# Recognizing a charged helical surface on an ArsD family protein

A protein surface that mixes small hydrophobic side chains with exposed charges poses a double problem: a binder must cover the former while compensating the latter for the water they lose. The site studied here, on an arsenic metallochaperone ArsD family protein from Rhodocyclales, was such a surface, a helix flanked by a loop and strands. The binder was an antibody Fv, numbered sequentially along each chain. All structures and binding effects were computed, and none was measured.

Target sequence: MEKSVKKIQVFDSAQPTGSGADAGNLAVFADDLAWVAQQGYVVERFNHGLQPLAFAGNPIVKRELDSAGEAALPLIVLNGELALSGRYPNRDELARWMNGAPVPASECCSGGRCC

Starting design: VH: QVQLQESGPGLVQPSQSLSITCTVSGFSLTSFAFHWVRQSPGKGLEWLGVIYDFDSLQYNAAFISRLSISKDNSKSQVFFKMNSLQTNDTAIYFCVRGGESSSNPEYWGQGTLVTVSA VL: DVLMTQTPLSLPVSLGDQASISCRSSQTLLHRNGNNYLEWYLQKPGQSPKLLIYKASNRASGVPDRFSGSGSGTDFTLKISRVEAADLGVYYCFQRLSNPATFGGGTKLEIK

Structure prediction before any mutation:
Amino acid sequence: MEKSVKKIQVFDSAQPTGSGADAGNLAVFADDLAWVAQQGYVVERFNHGLQPLAFAGNPIVKRELDSAGEAALPLIVLNGELALSGRYPNRDELARWMNGAPVPASECCSGGRCC
Amino acid sequence: QVQLQESGPGLVQPSQSLSITCTVSGFSLTSFAFHWVRQSPGKGLEWLGVIYDFDSLQYNAAFISRLSISKDNSKSQVFFKMNSLQTNDTAIYFCVRGGESSSNPEYWGQGTLVTVSA
Amino acid sequence: DVLMTQTPLSLPVSLGDQASISCRSSQTLLHRNGNNYLEWYLQKPGQSPKLLIYKASNRASGVPDRFSGSGSGTDFTLKISRVEAADLGVYYCFQRLSNPATFGGGTKLEIK
């Protein structure tokens, strides 16, 4: 299954950082993940406290946790390779990983001088 | 066509627990957010919490001590449990699926009325 | 909690009028990613709310282009260019940048 589809795996800490770690801002990354899923990726998220076997069963995740402990989380594994450790990506980073860095085209150039 | 149907008890006595099952049908499921929202005459619309995927949860802090949200992807069901109900918990409870490209509440169920009365 | 203040509470109109509904938040809804985490919903009598606008200015699927959302930061506006009978009901703004996500108190659009 994993070999036939593009996949992003997110490994969250057992307790995402409280008010200071954007607990209310998890909607921001969740929206970005919904967009990733719309691009055809399989999205999986794991919580260290609830699914420790998923962490231990992934050699990349185990290596990062053995090295840095909880400071390694969140971990982002893209297509079986470590993409990010210790913070969540923004949408521009996700776009670069999936399709390269998109540059928004200027929408000017109708009728006269563009912006 | 995305459809959500809440199934709840209707009447609950004070101090008891509320359990609601939301059954989803439509296109094949991928990673979707599911919100719970209630509506009452006294407080209007209140957001209660969201489950973004299997284990990514946020609860409204006012409810976190007595609220549990979970889901079973194989049955296309989302579960809502709230303990220690009081009469001011009387409301219509909605299960709401997030959008395809954003996790904002988009597809609302019909809602289920829960009355808390002695 | 982020307080969402809608004005007016009631907006009587004639069919065909332009309508404008305001929503103000007690905190900015603009994230450093450039998005405003503000939605607009319409609830018709006896029905569940329906999404009209997400992220301040994007129309949801199937929403007519006579609905438009604008604003940024703390001040947001929903405009209806030509009110139809199907547009009558209660409009709610909603923020989901800060936990808890919160709704406005509603604006009732009704025939005068």

Each mutant was built on and compared with the best design so far, called the working design.

## The helix and the loop before it

The first mutant placed glycine at heavy-chain Ser103, which lay against target Ala30 and hydrogen-bonded to target Asp31 through both backbone and side chain. Predicted binding went down. No reliable pose emerged, but glycine lacks the hydroxyl and loosens the backbone, and either effect could have undermined the hold on Asp31.

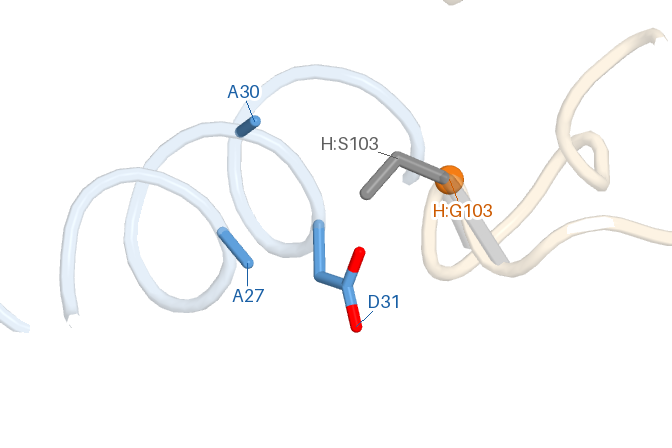
Glycine (orange) in place of heavy-chain Ser103 (gray), superposed on the earlier pose, with target Ala27, Ala30 and Asp31 (blue). Each close-up shows one of several predicted models, with close polar atoms joined by dashes; a bond that most other predictions lack is treated as absent in the text.

The next combined threonine in place of heavy-chain Ser102 with phenylalanine, tyrosine and glutamate in place of light-chain His31, Asn33 and Asn99. Ser102 had hydrogen-bonded to target Asp31, His31 had rested on target Val28, and the asparagines had grazed target Val28 and Gly24, respectively. In the model, this set appeared to leave the antibody worse at binding. Its placement was uncertain, and no single mutation could be blamed.

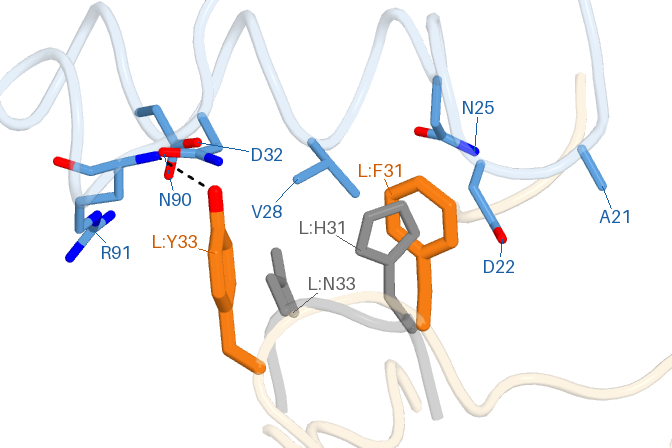
Phenylalanine and tyrosine in place of light-chain His31 and Asn33, near target Asp22, Asn25 and Val28.

Light-chain Leu97 only brushed target Gly24, Asn25 and Val28. Carrying valine in its place, the antibody was predicted to be a weaker binder than the working design. The pose was unresolved, though a side chain branching next to the backbone may have suited this loop poorly.

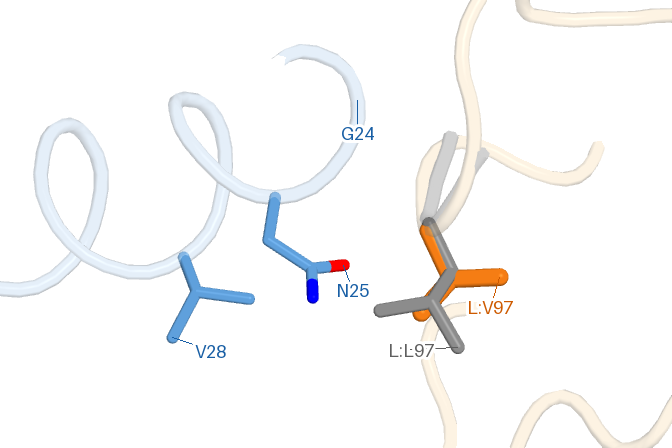
Valine in place of light-chain Leu97, superposed on the earlier pose, with target Gly24, Asn25 and Val28.

## The heavy-chain flank

When glycine was put in place of heavy-chain Asp55, which skirted target Arg45 and Gln51, computed binding fell. No dependable pose was found. Such faint contacts hardly explained the loss, although the carboxylate might have attracted Arg45 from a distance or steadied its own loop.

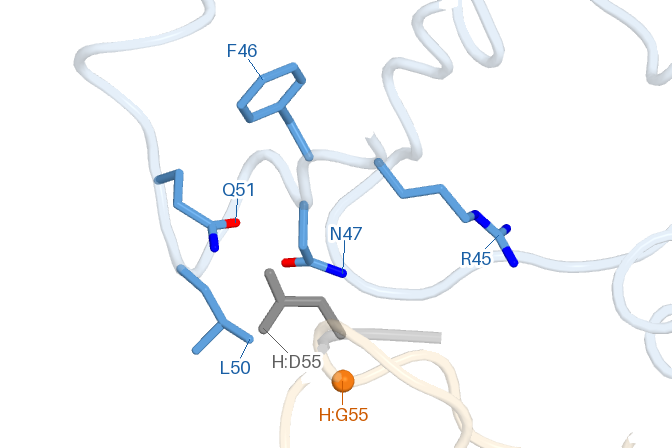
Glycine in place of heavy-chain Asp55, near target Arg45 and Gln51.

Alanine was then tried in place of heavy-chain Ser31, which had no lasting contact with the target. The modelled antibody appeared no better or worse at binding. The alanine also stayed clear of the target, suggesting that this position lay outside the interface.

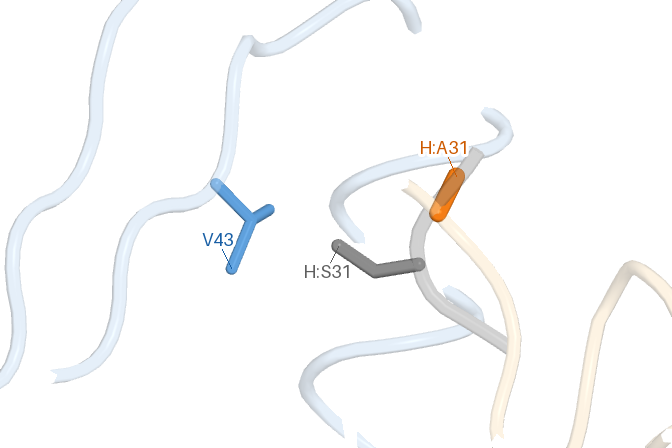
Alanine in place of heavy-chain Ser31, with target Val43.

Another mutant had glutamate, isoleucine and aspartate in place of heavy-chain Asp53, Phe54 and Ser56, and tryptophan in place of light-chain Tyr37. The first two made no steady contact, whereas Ser56 lay on target Arg45 and Tyr37 on target Val28. By prediction, this was probably a weaker binder than the working design. Its pose was unsettled, so although an acid beside Arg45 looked complementary, its effect could not be separated from the rest.

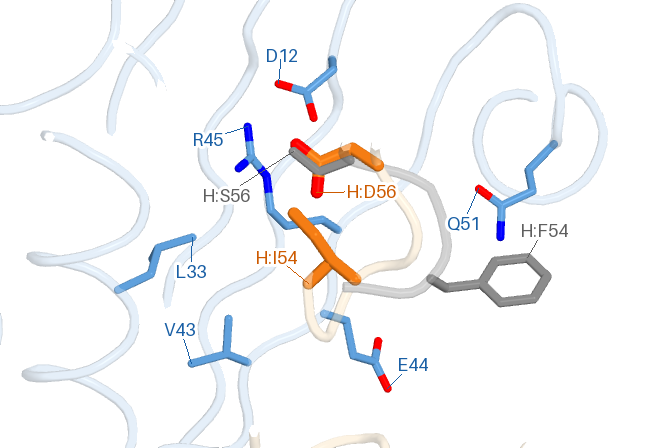
Isoleucine and aspartate in place of heavy-chain Phe54 and Ser56, superposed on the earlier pose, near target Asp12, Leu33, Val43 and Arg45.

With aspartate in place of heavy-chain Tyr52, whose ring covered target Ala30, expected binding declined. The complex could not be placed with confidence. A short, charged side chain was presumably a poor substitute for a broad ring over a nonpolar part of the helix.

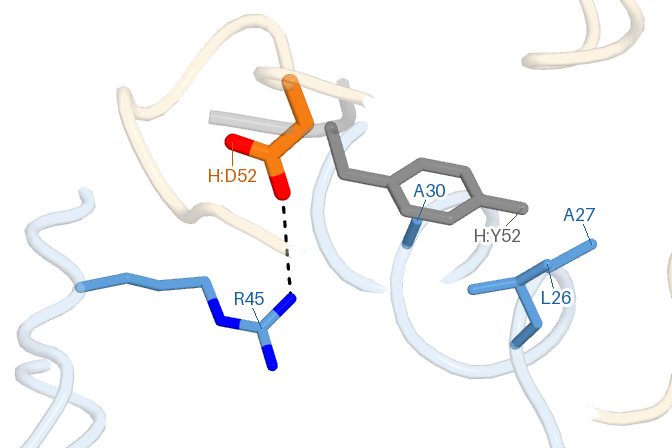
Aspartate in place of heavy-chain Tyr52, near target Leu26, Ala27 and Ala30.

## Around target Asp31

Asparagine and glycine in place of heavy-chain Ser102 and Ser103, both hydrogen-bonded to target Asp31, were combined with aspartate and valine in place of light-chain Arg32 and Tyr37, which grazed target Asp22 and met target Val28, respectively. The combination appeared to impair modelled binding. It gave no trustworthy pose, and the glycine, already unfavorable alone, may have been enough to account for this.

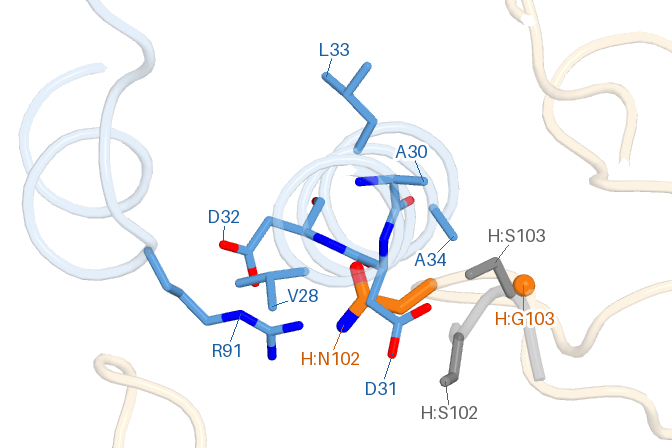
Asparagine and glycine in place of heavy-chain Ser102 and Ser103, superposed on the earlier pose, near target Ala30, Asp31 and Ala34.

The following mutant carried phenylalanine and tyrosine in place of heavy-chain Ser56 and Gln58, which touched target Arg45 and Leu26, plus glutamate and serine in place of light-chain Arg96 and Asn99. Arg96 had formed a salt bridge with target Asp31, and Asn99 had skimmed target Gly24. The antibody was predicted to bind more weakly than the working design. No clear pose resulted. Turning a salt bridge into a meeting of like charges was a plausible cause, but was never tested alone.

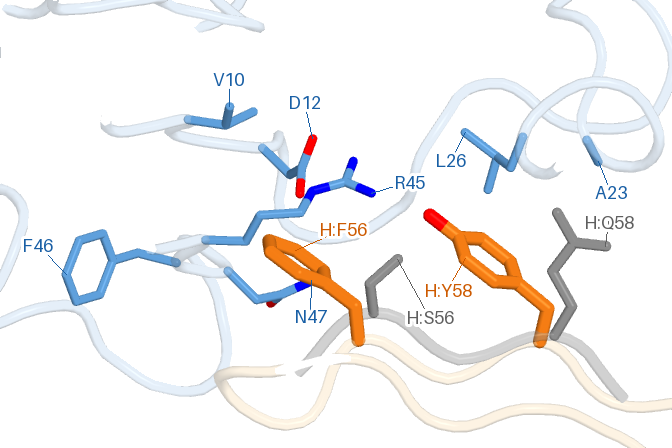
Phenylalanine and tyrosine in place of heavy-chain Ser56 and Gln58, superposed on the earlier pose, near target Leu26 and Arg45.

When methionine was put in place of heavy-chain Ser101, which loosely bordered target Asp31, Ala34, Trp35 and Gln38, predicted binding stayed about level. The longer side chain settled against Gln38, but covering this polar residue apparently earned little.

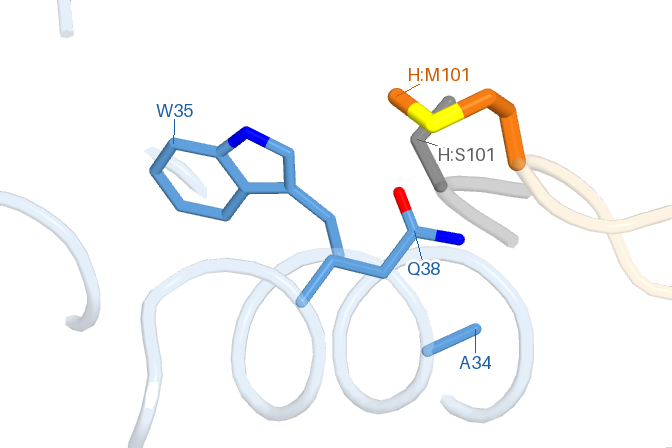
Methionine in place of heavy-chain Ser101, with target Ala34, Trp35 and Gln38.

Threonine was next tried in place of heavy-chain Ser103, the residue against target Ala30 and hydrogen-bonded to target Asp31. In the model, it left the antibody far better at binding, and this mutant became the working design. Threonine kept the same contacts, so these alone did not explain the gain. Its added methyl group may have fitted the helix more snugly or held the hydroxyl toward Asp31, neither of which glycine could do.

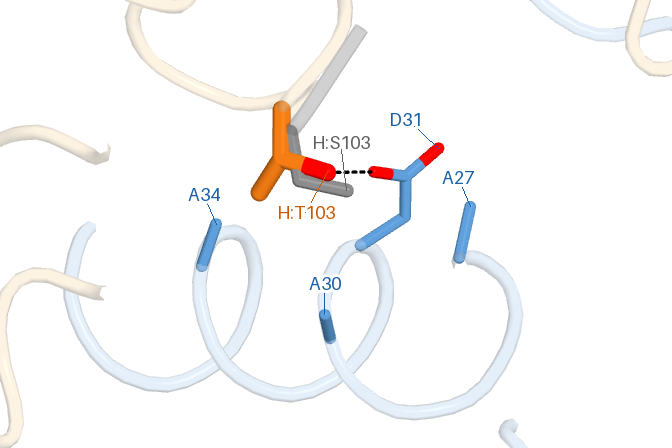
Threonine in place of heavy-chain Ser103, with target Ala27, Ala30, Asp31 and Ala34.

Phenylalanine in place of heavy-chain Tyr52 and Thr103 was then combined with tyrosine in place of heavy-chain Phe54 and leucine in place of light-chain Tyr37. Tyr52 and Thr103 had covered target Ala30, with Thr103 also bonding to Asp31. Phe54 had by now come to rest on target Leu33, Val43 and Arg45, and Tyr37 on target Ala27 and Val28. This mutant was predicted to be a far weaker binder than the working design. Its pose was indeterminate. A bulky ring without a hydroxyl at position 103 was a likely contributor, though the other mutations may have shared responsibility.

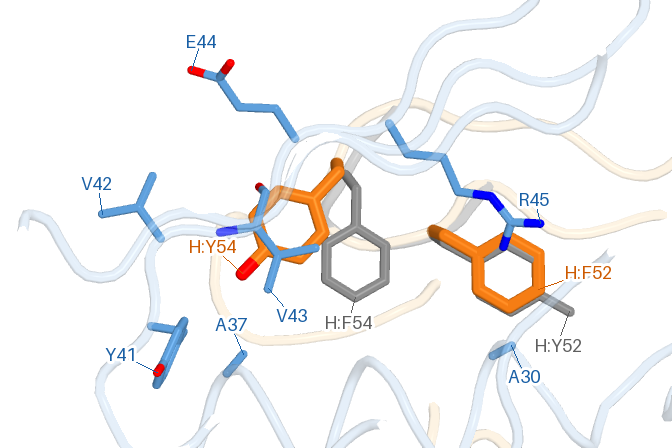
Phenylalanine and tyrosine in place of heavy-chain Tyr52 and Phe54, superposed on the earlier pose, near target Ala30, Val43 and Arg45.

## The edges of the site

With valine in place of heavy-chain Ser56, which lay against target Arg45, computed binding rose, and the mutation was kept. Valine still met Arg45, perhaps suiting the hydrocarbon stem of that side chain better. The pose also shifted: heavy-chain Trp47 left target Leu26, while light-chain Tyr37 lost its packing and Arg96 its backbone hydrogen bond with target Ala27. The gain therefore may not have been purely local.

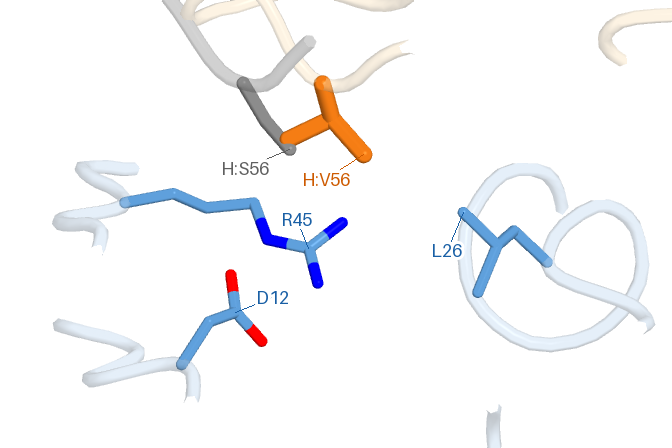
Valine in place of heavy-chain Ser56, with target Asp12, Leu26 and Arg45.

Isoleucine in place of heavy-chain Leu57, a residue in glancing contact with target Leu26, appeared to make no real difference to modelled binding. The isoleucine had no steady target contact, suggesting that the original one mattered little, and leucine was retained.

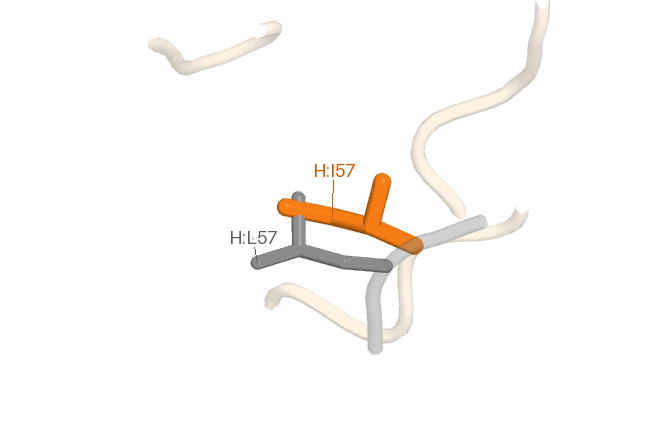
Isoleucine in place of heavy-chain Leu57, with no target residue near enough to be drawn.

A further mutant had proline, glycine and alanine in place of heavy-chain Asp53, Ser101 and Ser102, and glutamate in place of light-chain Arg32. Asp53 had no steady contact, Ser101 bordered the target helix, Ser102 hydrogen-bonded to target Asp31, and Arg32 by then formed a salt bridge with target Asp22. It was predicted to be a stronger binder and became the working design.

Pro53 grazed target Ala34 and Arg45, Gly101 and Ala102 lightly touched the helix, and Glu32 made no lasting contact. Heavy-chain Tyr52 gained packing on target Ala27, and Phe54 regained target Leu33 while leaving Glu44. Better seating of these rings may have outweighed the lost hydrogen bond and salt bridge, but no one mutation could be credited.

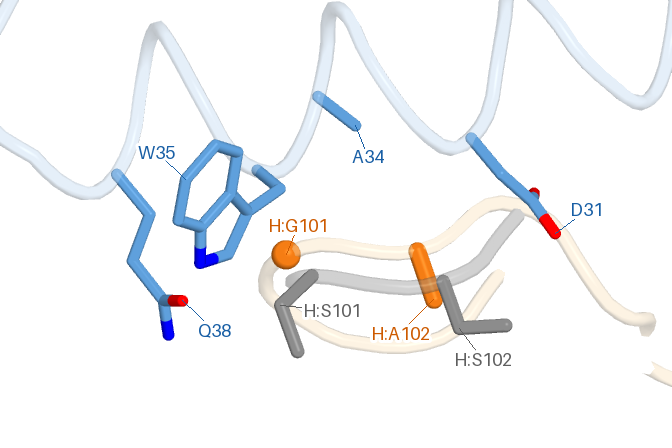
Glycine and alanine in place of heavy-chain Ser101 and Ser102, with target Asp31, Ala34, Trp35 and Gln38.

When threonine was put in place of light-chain Leu97, which now made a backbone hydrogen bond to target Asn25, predicted binding dropped. Threonine lost that bond and merely brushed target Asp22 and Gly24. Light-chain His31 gained a hydrogen bond to Asn25, but heavy-chain Gln58 lost its bond to the Gly24 backbone, and light-chain Lys55 its salt bridge with target Asp31. As with valine, branching near the backbone may have disturbed the loop.

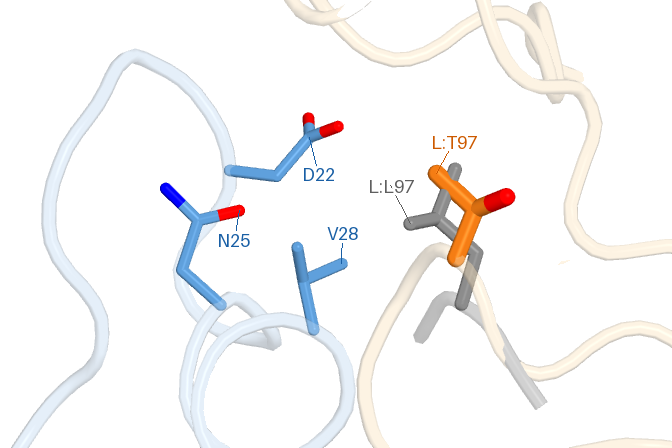
Threonine in place of light-chain Leu97, with target Asp22, Asn25 and Val28.

## The interface as a whole

The best design carried heavy-chain Pro53, Val56, Gly101, Ala102 and Thr103 with light-chain Glu32. It was predicted to bind far better than the starting antibody, and its interface was modelled with confidence.

Final design: VH: QVQLQESGPGLVQPSQSLSITCTVSGFSLTSFAFHWVRQSPGKGLEWLGVIYPFDVLQYNAAFISRLSISKDNSKSQVFFKMNSLQTNDTAIYFCVRGGEGATNPEYWGQGTLVTVSA VL: DVLMTQTPLSLPVSLGDQASISCRSSQTLLHENGNNYLEWYLQKPGQSPKLLIYKASNRASGVPDRFSGSGSGTDFTLKISRVEAADLGVYYCFQRLSNPATFGGGTKLEIK

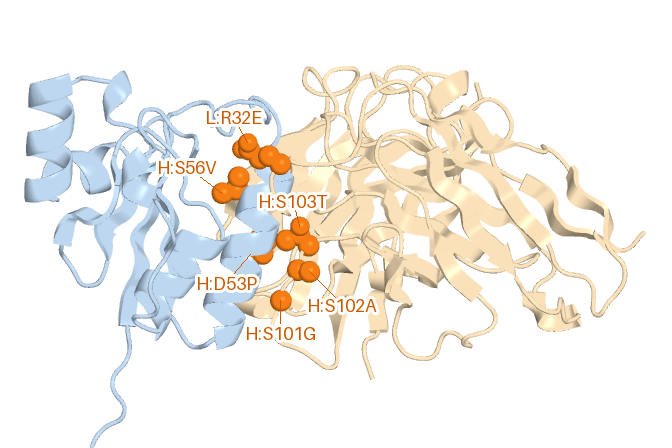
The final complex, with the target in pale blue, the binder in pale orange and side chains differing from the start as orange spheres.

The predictions favored a binder centered on target Asp31, with a compact hydroxyl-bearing residue, best of all threonine, at heavy-chain 103 and positive charges at light-chain Lys55 and Arg96, even though Lys55 lay near target Arg91. Aromatic rings covered the nonpolar surface: heavy-chain Tyr52 on target Leu26, Ala27 and Ala30, heavy-chain Phe54 on target Leu33, Val43 and Arg45, and light-chain Tyr37 and His31 on target Val28. A small hydrophobic side chain suited heavy-chain 56, against Arg45. The target loop was held by hydrogen bonds from heavy-chain Gln58 to Gly24, from light-chain His31 to Asp22, and from the backbone of light-chain Arg96 and Leu97 to Asn25.

Single mutations argued against glycine at heavy-chain 55 or 103, aspartate at heavy-chain 52, and valine or threonine at light-chain 97. A large ring at heavy-chain 103 and an acid at light-chain 96 also looked unfavorable, though only in combinations. Heavy-chain 31, 57 and 101 tolerated the single substitutions tried without a predicted gain.